# Shaping a minibinder against a Parasutterella HicB antitoxin

A lone tryptophan marks this site on the HicB-family antitoxin from Parasutterella. It sits on a helix rich in acidic residues, next to a short strand and a loop carrying a tyrosine.

Target sequence: MEFSMFTYPAKITKDGDFFLVSFRDFYGNEPVTQGQTYEEALSMASDWLLSEATIALDDKEKLPKASPAKKGEVLIRMPLSAQIKLRLLYEMIDQSVSGSELARRMNIKRPSVQNIIKADHATKIDTLQRAFNALGKELVVELR

Starting minibinder, 80 residues: SKEAIKEIKEIIREILEEAKEDMDPKELLRIIAYAIMDQIREHGYKLALRRLLRKILKAYQKHPDDKEKFIEDVREILDQ

In silico complex, binder last:
Amino acid sequence: MEFSMFTYPAKITKDGDFFLVSFRDFYGNEPVTQGQTYEEALSMASDWLLSEATIALDDKEKLPKASPAKKGEVLIRMPLSAQIKLRLLYEMIDQSVSGSELARRMNIKRPSVQNIIKADHATKIDTLQRAFNALGKELVVELR
Amino acid sequence: SKEAIKEIKEIIREILEEAKEDMDPKELLRIIAYAIMDQIREHGYKLALRRLLRKILKAYQKHPDDKEKFIEDVREILDQ
Repeated sequence: MEFSMFTYPAKITKDGDFFLVSFRDFYGNEPVTQGQTYEEALSMASDWLLSEATIALDDKEKLPKASPAKKGEVLIRMPLSAQIKLRLLYEMIDQSVSGSELARRMNIKRPSVQNIIKADHATKIDTLQRAFNALGKELVVELR
Repeated sequence: SKEAIKEIKEIIREILEEAKEDMDPKELLRIIAYAIMDQIREHGYKLALRRLLRKILKAYQKHPDDKEKFIEDVREILDQ
């Protein structure tokens, strides 16, 4: 898995009866979650990263810049829907566009914009495209 | 739920009261963090408990060598 904006390296180390998970890019690499097996720790790492994305979207803050993996680290992903919503949030932050201003540009109510940038809200891809278009950006389709 | 958060706050208060005078701040942080991780596994109230852990981790990072300031900050967090 190659480096990407929303993919973070994690270290998973056995400590007694548990496998501890830490991320170099978060909280000084202190342990943030754990599992009873390596496979559970991988699942918990992914779930933790999604929780961080959810919190960032709620608090309207950027996540730390992602680092490339070092030897012995594993790259952790979040769902594509969360990645797209974070990218939208980042564009709003970079352009200093508030939720109210985005709602005005899209001709929708302000609470609807809050739903667009919520991780657990099912937002249609065409709605996300309209949001990016209102910021002068275009989502494009590419496969790797 | 409310019960899981109340329980973990009580556990953390006990950890702070029983912390050895010569325990370094990082050791104290990890004891607190492990207790929260254990509660997440037992009760599944992940977002609220992760927000609590996040606040405590941030408190540690502000002054990582100042145990008294860390303890003071954690007590303030628990009172929220």

Nothing was measured in a lab, so both the structures and the effects of mutations were computed predictions. Each variant was made from the best design so far, called the reference, and compared with it.

At the start, binder helix 2 ran along the target's loop and strand, with K26 and R30 paired to target E30 and M37 lying over target residues 31 to 34. Binder helix 3 faced the acidic helix, placing R50 against the tryptophan, target W48, and R54 against target Y27.

## The acidic edges and the strand between them

It seemed that K to Q at position 26 with D to A at position 38, when placed in the starting design, favored predicted binding. Binder Q26 replaced the salt bridge to target E30 with a hydrogen bond and packing, while position 38 only grazed target Q34 before and after. Removing a carboxylate may have suited this acidic site, but the two effects could not be separated. Both mutations were carried forward.

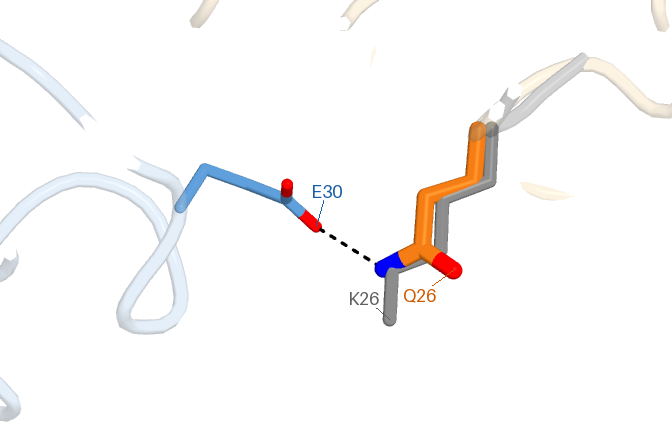
K to Q at position 26 beside target E30, with the old side chain gray, the new one orange and the target blue. Throughout, dashed lines are the polar contacts of just the one model drawn; a bond that most other predictions lack is treated as absent in the text.

As for K to N at position 46 with Q to F at position 61, this binder was predicted to hold the target more loosely than the reference. Binder K46 had packed against target D47 and formed a salt bridge with it, whereas the shorter, neutral asparagine found no lasting partner. Binder F61 spread from target Y27 onto G28 and E30, but binder R54 and K58 stopped packing against that tyrosine.

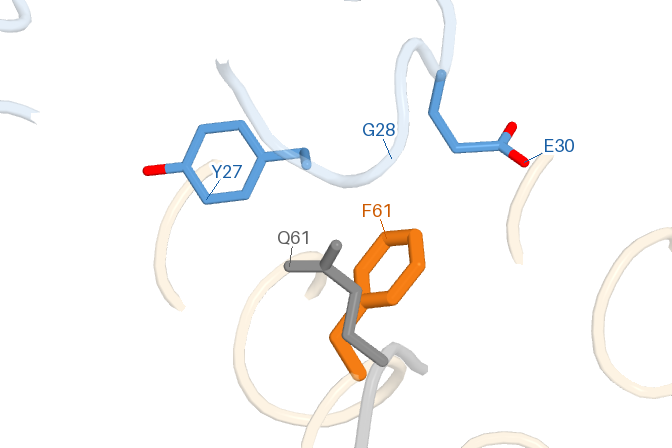
Q to F at position 61, with target Y27, G28 and E30.

Against the target, the variant with M to I at position 37 and K to H at position 46 was predicted to perform far worse than the reference. The branched isoleucine kept target V32, T33 and Q34 but missed P31. Binder H46 made no stable contact, and binder R50 also lost its salt bridge to target D47. Losing both charge pairs to that aspartate plausibly contributed.

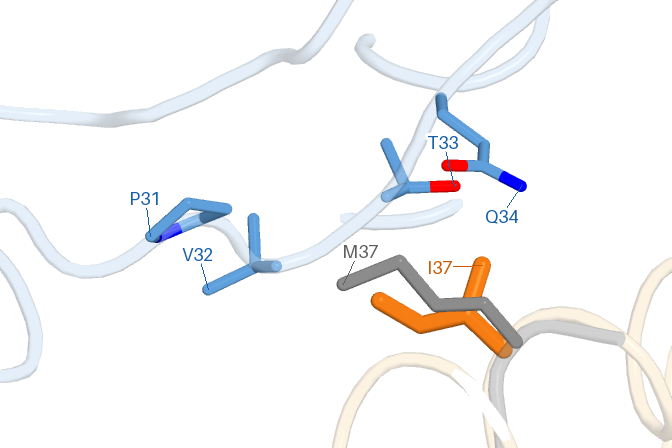
M to I at position 37, over target P31, V32, T33 and Q34.

## The tyrosine loop and the acidic helix

In the model, R to D at position 41 with R to H at position 54 seemed inconsequential for binding. Binder D41 gave up target Q36 and the E40 salt bridge for a hydrogen bond to Q34. Binder H54 lost arginine's salt bridges to target E52 and E61, yet hydrogen-bonded to Y27 and E52 and still rested on I55. Hydrogen bonds may have compensated for the lost charge pairs. The reference stayed unchanged.

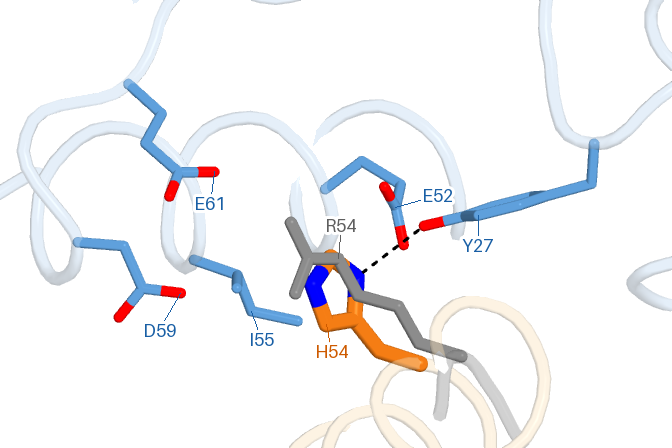
R to H at position 54, among target Y27, E52, I55 and E61.

With A to L at position 38 and L to K at position 47, the binder was expected to bind far more loosely. Binder L38 merely brushed target F18 and Q34. Binder L47 had covered target T54 and I55, and lysine traded that packing for a salt bridge to D58. An exposed charge pair may have been a poor exchange for nonpolar contact, although the added bulk at position 38 could also have mattered.

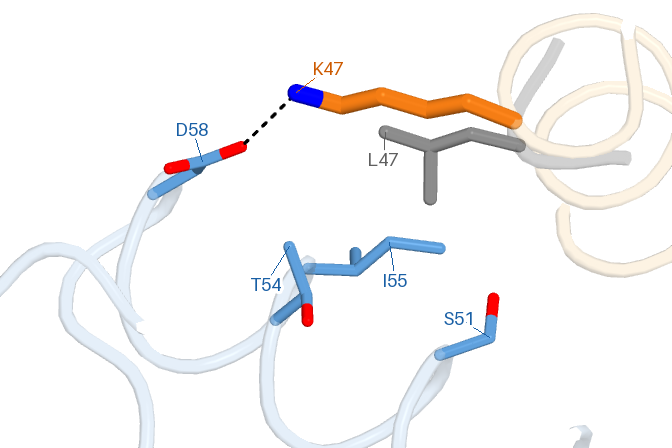
L to K at position 47, facing target T54, I55 and D58.

The variant with R to L at position 54 and Q to N at position 61 performed far worse than the reference in the prediction. The binder could not be placed reliably, so there were no new contacts to interpret. Both original residues had touched target Y27, and a leucine side chain cannot supply the hydrogen bond or salt bridges that binder R54 had made.

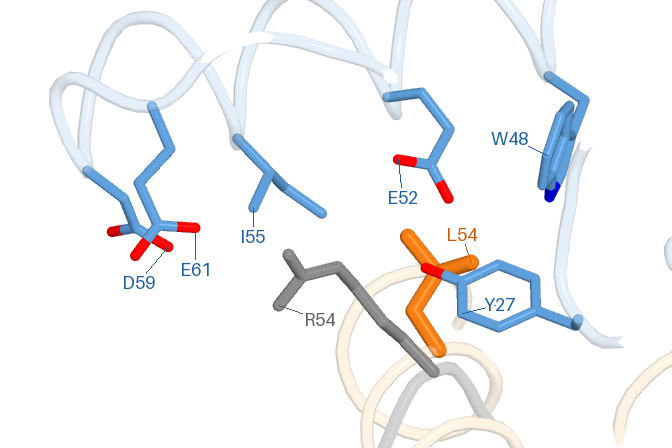
R to L at position 54, with target Y27, W48, E52 and I55.

Putting R to E at position 50 and R to W at position 51 into the reference appeared strongly unfavorable to predicted binding. Binder E50 left target D47, W48 and S51 to hydrogen-bond with T33. Binder W51 kept target I55 but lost the salt bridges to D58 and D59, and the whole binder shifted. Removing two positive charges and adding a negative one probably made a poor match for the acidic helix.

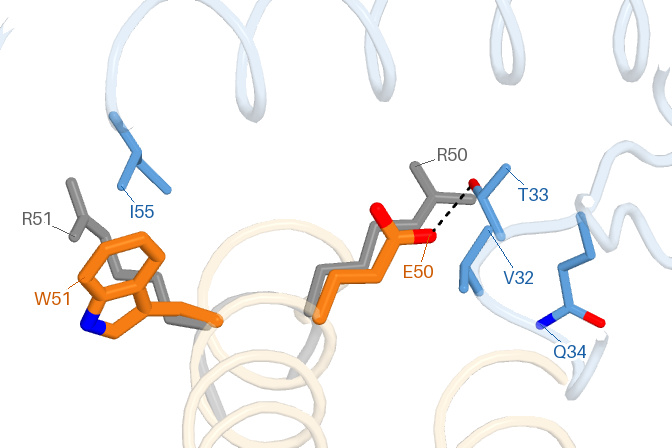
R to E at position 50 and R to W at position 51 near target T33 and I55, with the old binder overlaid on the new pose.

Regarding M to F at position 37 with R to H at position 54, the binder was predicted to grip the target more tightly. Binder F37 covered the same stretch as methionine, target P31 through Q34, with a flatter and more rigid side chain. Binder H54 again replaced salt bridges with hydrogen bonding to target E52, while keeping its bond to Y27. Histidine's earlier appearance in a neutral variant suggested that phenylalanine helped, but its partner mutation had differed, so this remained an inference. The pair became part of the reference.

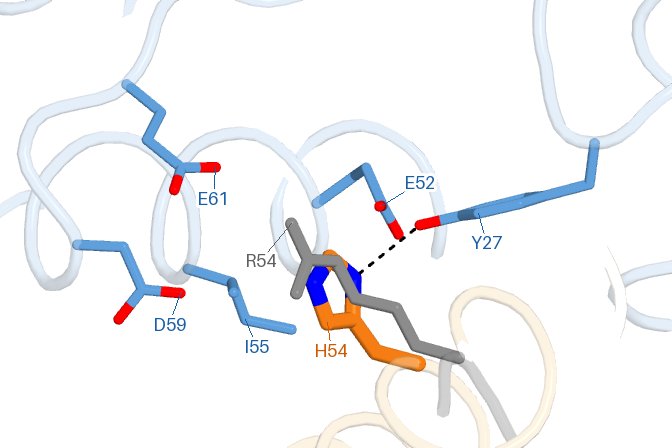
R to H at position 54, with target Y27, E52, I55 and D59.

## Around the tryptophan and its flanks

Against the target, the variant with R to N at position 41 and R to M at position 50 was computed to do worse than the reference. Binder N41 hydrogen-bonded to target Q34 and still touched Q36, but lost F18 and the E40 salt bridge. Binder M50 preserved the packing against target D47, W48 and S51 without arginine's hydrogen bonds. Either loss could have accounted for the decline.

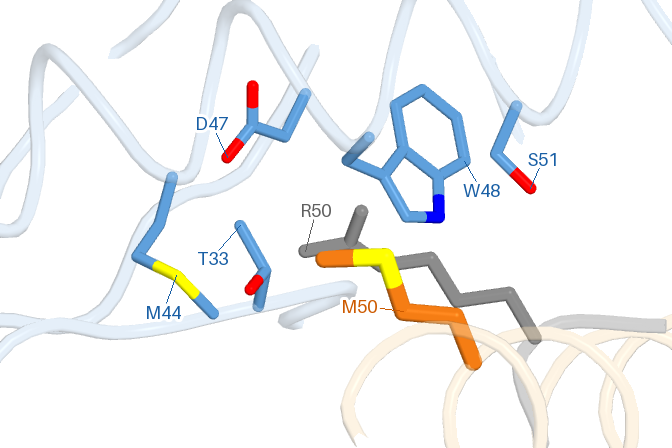
R to M at position 50, against target D47, W48 and S51.

It seemed that R to K at position 41 with K to I at position 58 was unfavorable to modelled binding. Binder K41 kept the hydrogen bond to target Q36, but despite its charge it lost the E40 salt bridge, along with packing against F18 and Q36. Binder I58 touched target Y27 as lysine had. Farther away, binder R30 switched from target E30 to D15, so the changes were not purely local.

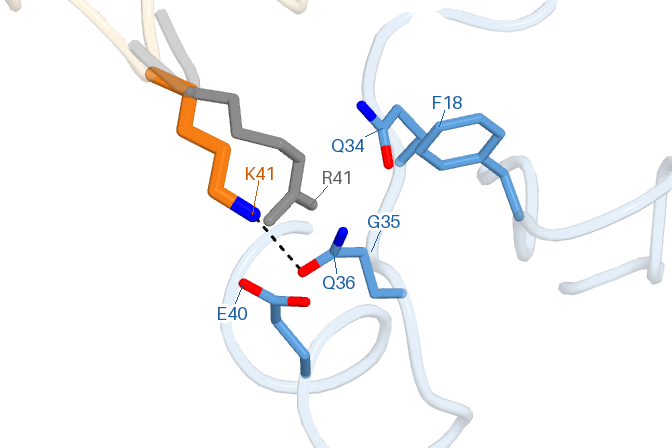
R to K at position 41, near target F18, Q36 and E40.

For H to F at position 54 with L to H at position 57, the prediction was much looser binding. Binder F54 lay against target Y27 but lost the hydrogen bonds to Y27 and E52 and the contact with I55. Binder H57 kept target Y27 and added E30. Together with the earlier leucine variant, this suggested that position 54 needed a hydrogen-bonding side chain, though neither variant changed it alone.

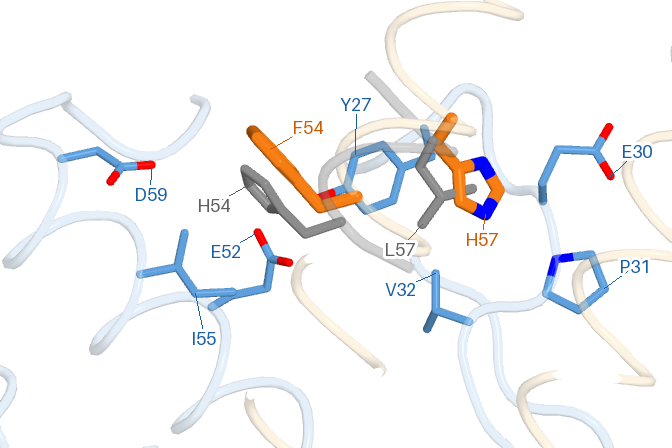
H to F at position 54 and L to H at position 57, with target Y27, E30, E52 and I55.

The variant carrying Q to L at position 26 and R to H at position 50 was predicted to fall short of the reference. Binder L26 still touched target E30 but could not hydrogen-bond to it through its side chain. Binder H50 retained target W48 and S51 and gained a hydrogen bond to T33, while losing D47. Binder R41 also lost its polar links to target Q36 and E40.

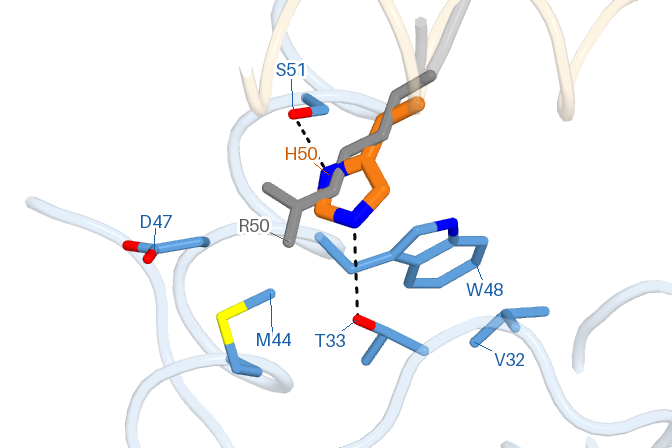
R to H at position 50, among target T33, D47, W48 and S51.

Placed in the reference, I to L at position 40 with K to D at position 46 looked unfavorable to computed binding. Binder I40 had only skimmed target M44, so leucine gave up little direct contact. Binder D46 lost both the packing against target M44 and the salt bridge to D47, and binder R50 slipped off target W48. Like asparagine and histidine before it, aspartate lacked lysine's reach and dependable positive charge.

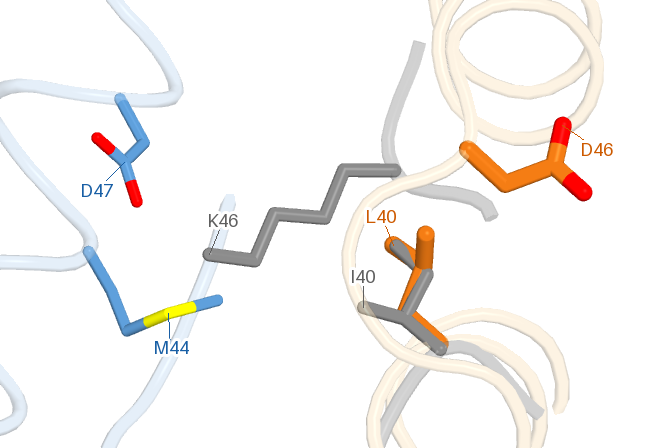
K to D at position 46 and I to L at position 40, beside target M44 and D47.

## Where the strand meets the helix

As for L to M at position 29 with F to L at position 37, predicted binding was far looser. The binder moved on the target, with position 29 going from target E30 to V32. Binder L37 kept only T33 of the target stretch that phenylalanine had covered, and met M44, D47 and W48 instead. As with isoleucine, a branched aliphatic side chain may have fitted the strand poorly.

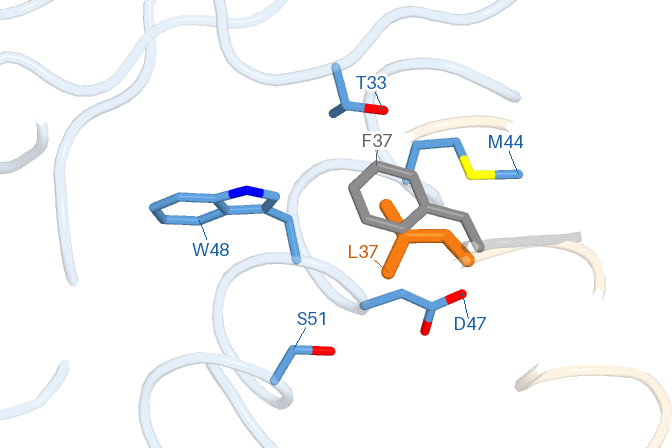
F to L at position 37 near target T33, M44, D47 and W48, with the old binder overlaid on the new pose.

Against the target, the variant with L to M at position 47 and R to Y at position 50 was predicted to outperform the reference. Binder M47 reached target S51, T54 and I55, where the reference's leucine touched only S51. Binder Y50 kept the packing against target D47, W48 and S51, and exchanged arginine's hydrogen bonds for packing and a hydrogen bond at T33.

Glutamate and histidine had also bonded to target T33 in poorer variants, so that bond alone was no guarantee. Tyrosine's advantage may have been reaching the strand while keeping its hold on the helix, though methionine's share was unknown. Both mutations were carried forward.

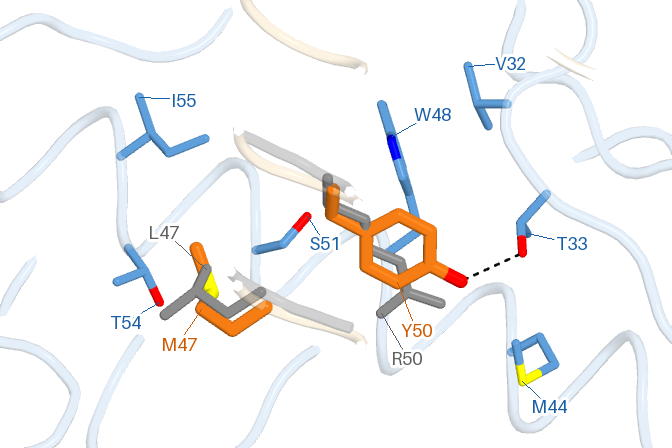
R to Y at position 50 and L to M at position 47, with target T33, W48, S51, T54 and I55.

It seemed that R to P at position 30 with F to Y at position 37 was highly unfavorable to predicted binding. Proline removed the salt bridge to target E30 and may have distorted binder helix 2, since it lacks a backbone NH. The binder settled differently, with Y37 touching target Q34 and M44 and leaving P31 through T33. With proline present, the added hydroxyl could not be judged separately.

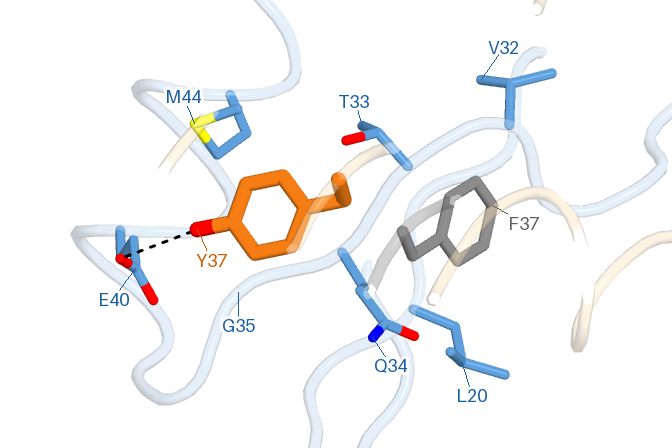
F to Y at position 37, with target V32, T33, Q34 and M44.

With L to Q at position 53 and I to V at position 77, the binder was expected to bind about as well as the reference. Binder Q53 exchanged packing against target V32 for hydrogen bonds to the V32 backbone and W48, apparently an even trade. Position 77, on binder helix 4, had no persistent target contact in either form. Neither mutation was kept.

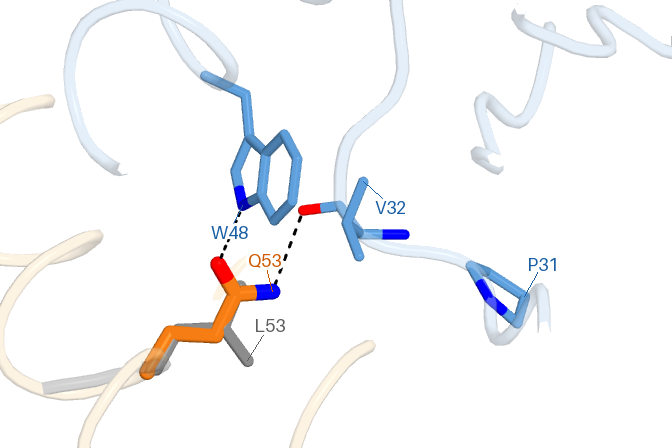
L to Q at position 53, beside target P31, V32 and W48.

## The interface as a whole

The best design was the reference that gained M47 and Y50, and it also carried Q26, F37, A38 and H54. It was predicted to be far better than the start, with a confidently modelled interface.

Final sequence: SKEAIKEIKEIIREILEEAKEDMDPQELLRIIAYAIFAQIREHGYKMALYRLLHKILKAYQKHPDDKEKFIEDVREILDQ

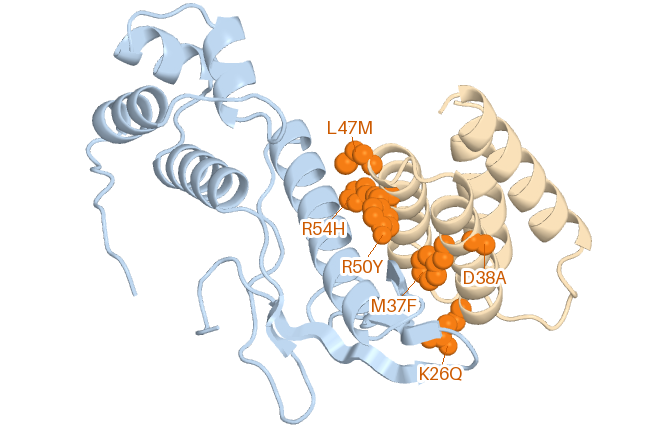
The final complex, with the target pale blue, the binder pale orange and side chains that differ from the start as orange spheres.

Because the mutations came in pairs, the preferences at each position were inferred. At the center, the predictions favored phenylalanine at binder position 37 over target P31 through Q34, tyrosine at 50 spanning target T33 and W48, and a flexible nonpolar side chain at 47 along target S51, T54 and I55.

Around that core, they favored polar partners: histidine or arginine at binder position 54 for target Y27 and E52, lysine at 46 for target D47, arginine at 51 for target D58, and glutamine at 26 with arginine at 30 for target E30. Arginine stayed at binder position 41, against target F18 and Q36, although aspartate was tolerated in one pairing. Position 53 accepted either leucine or glutamine.

The predictions disfavored variants with a branched aliphatic residue at binder position 37, a purely nonpolar one at 54, lysine at 47 or proline at 30, as well as those that gave up K46 or added negative charge to helix 3 opposite the target's acidic helix.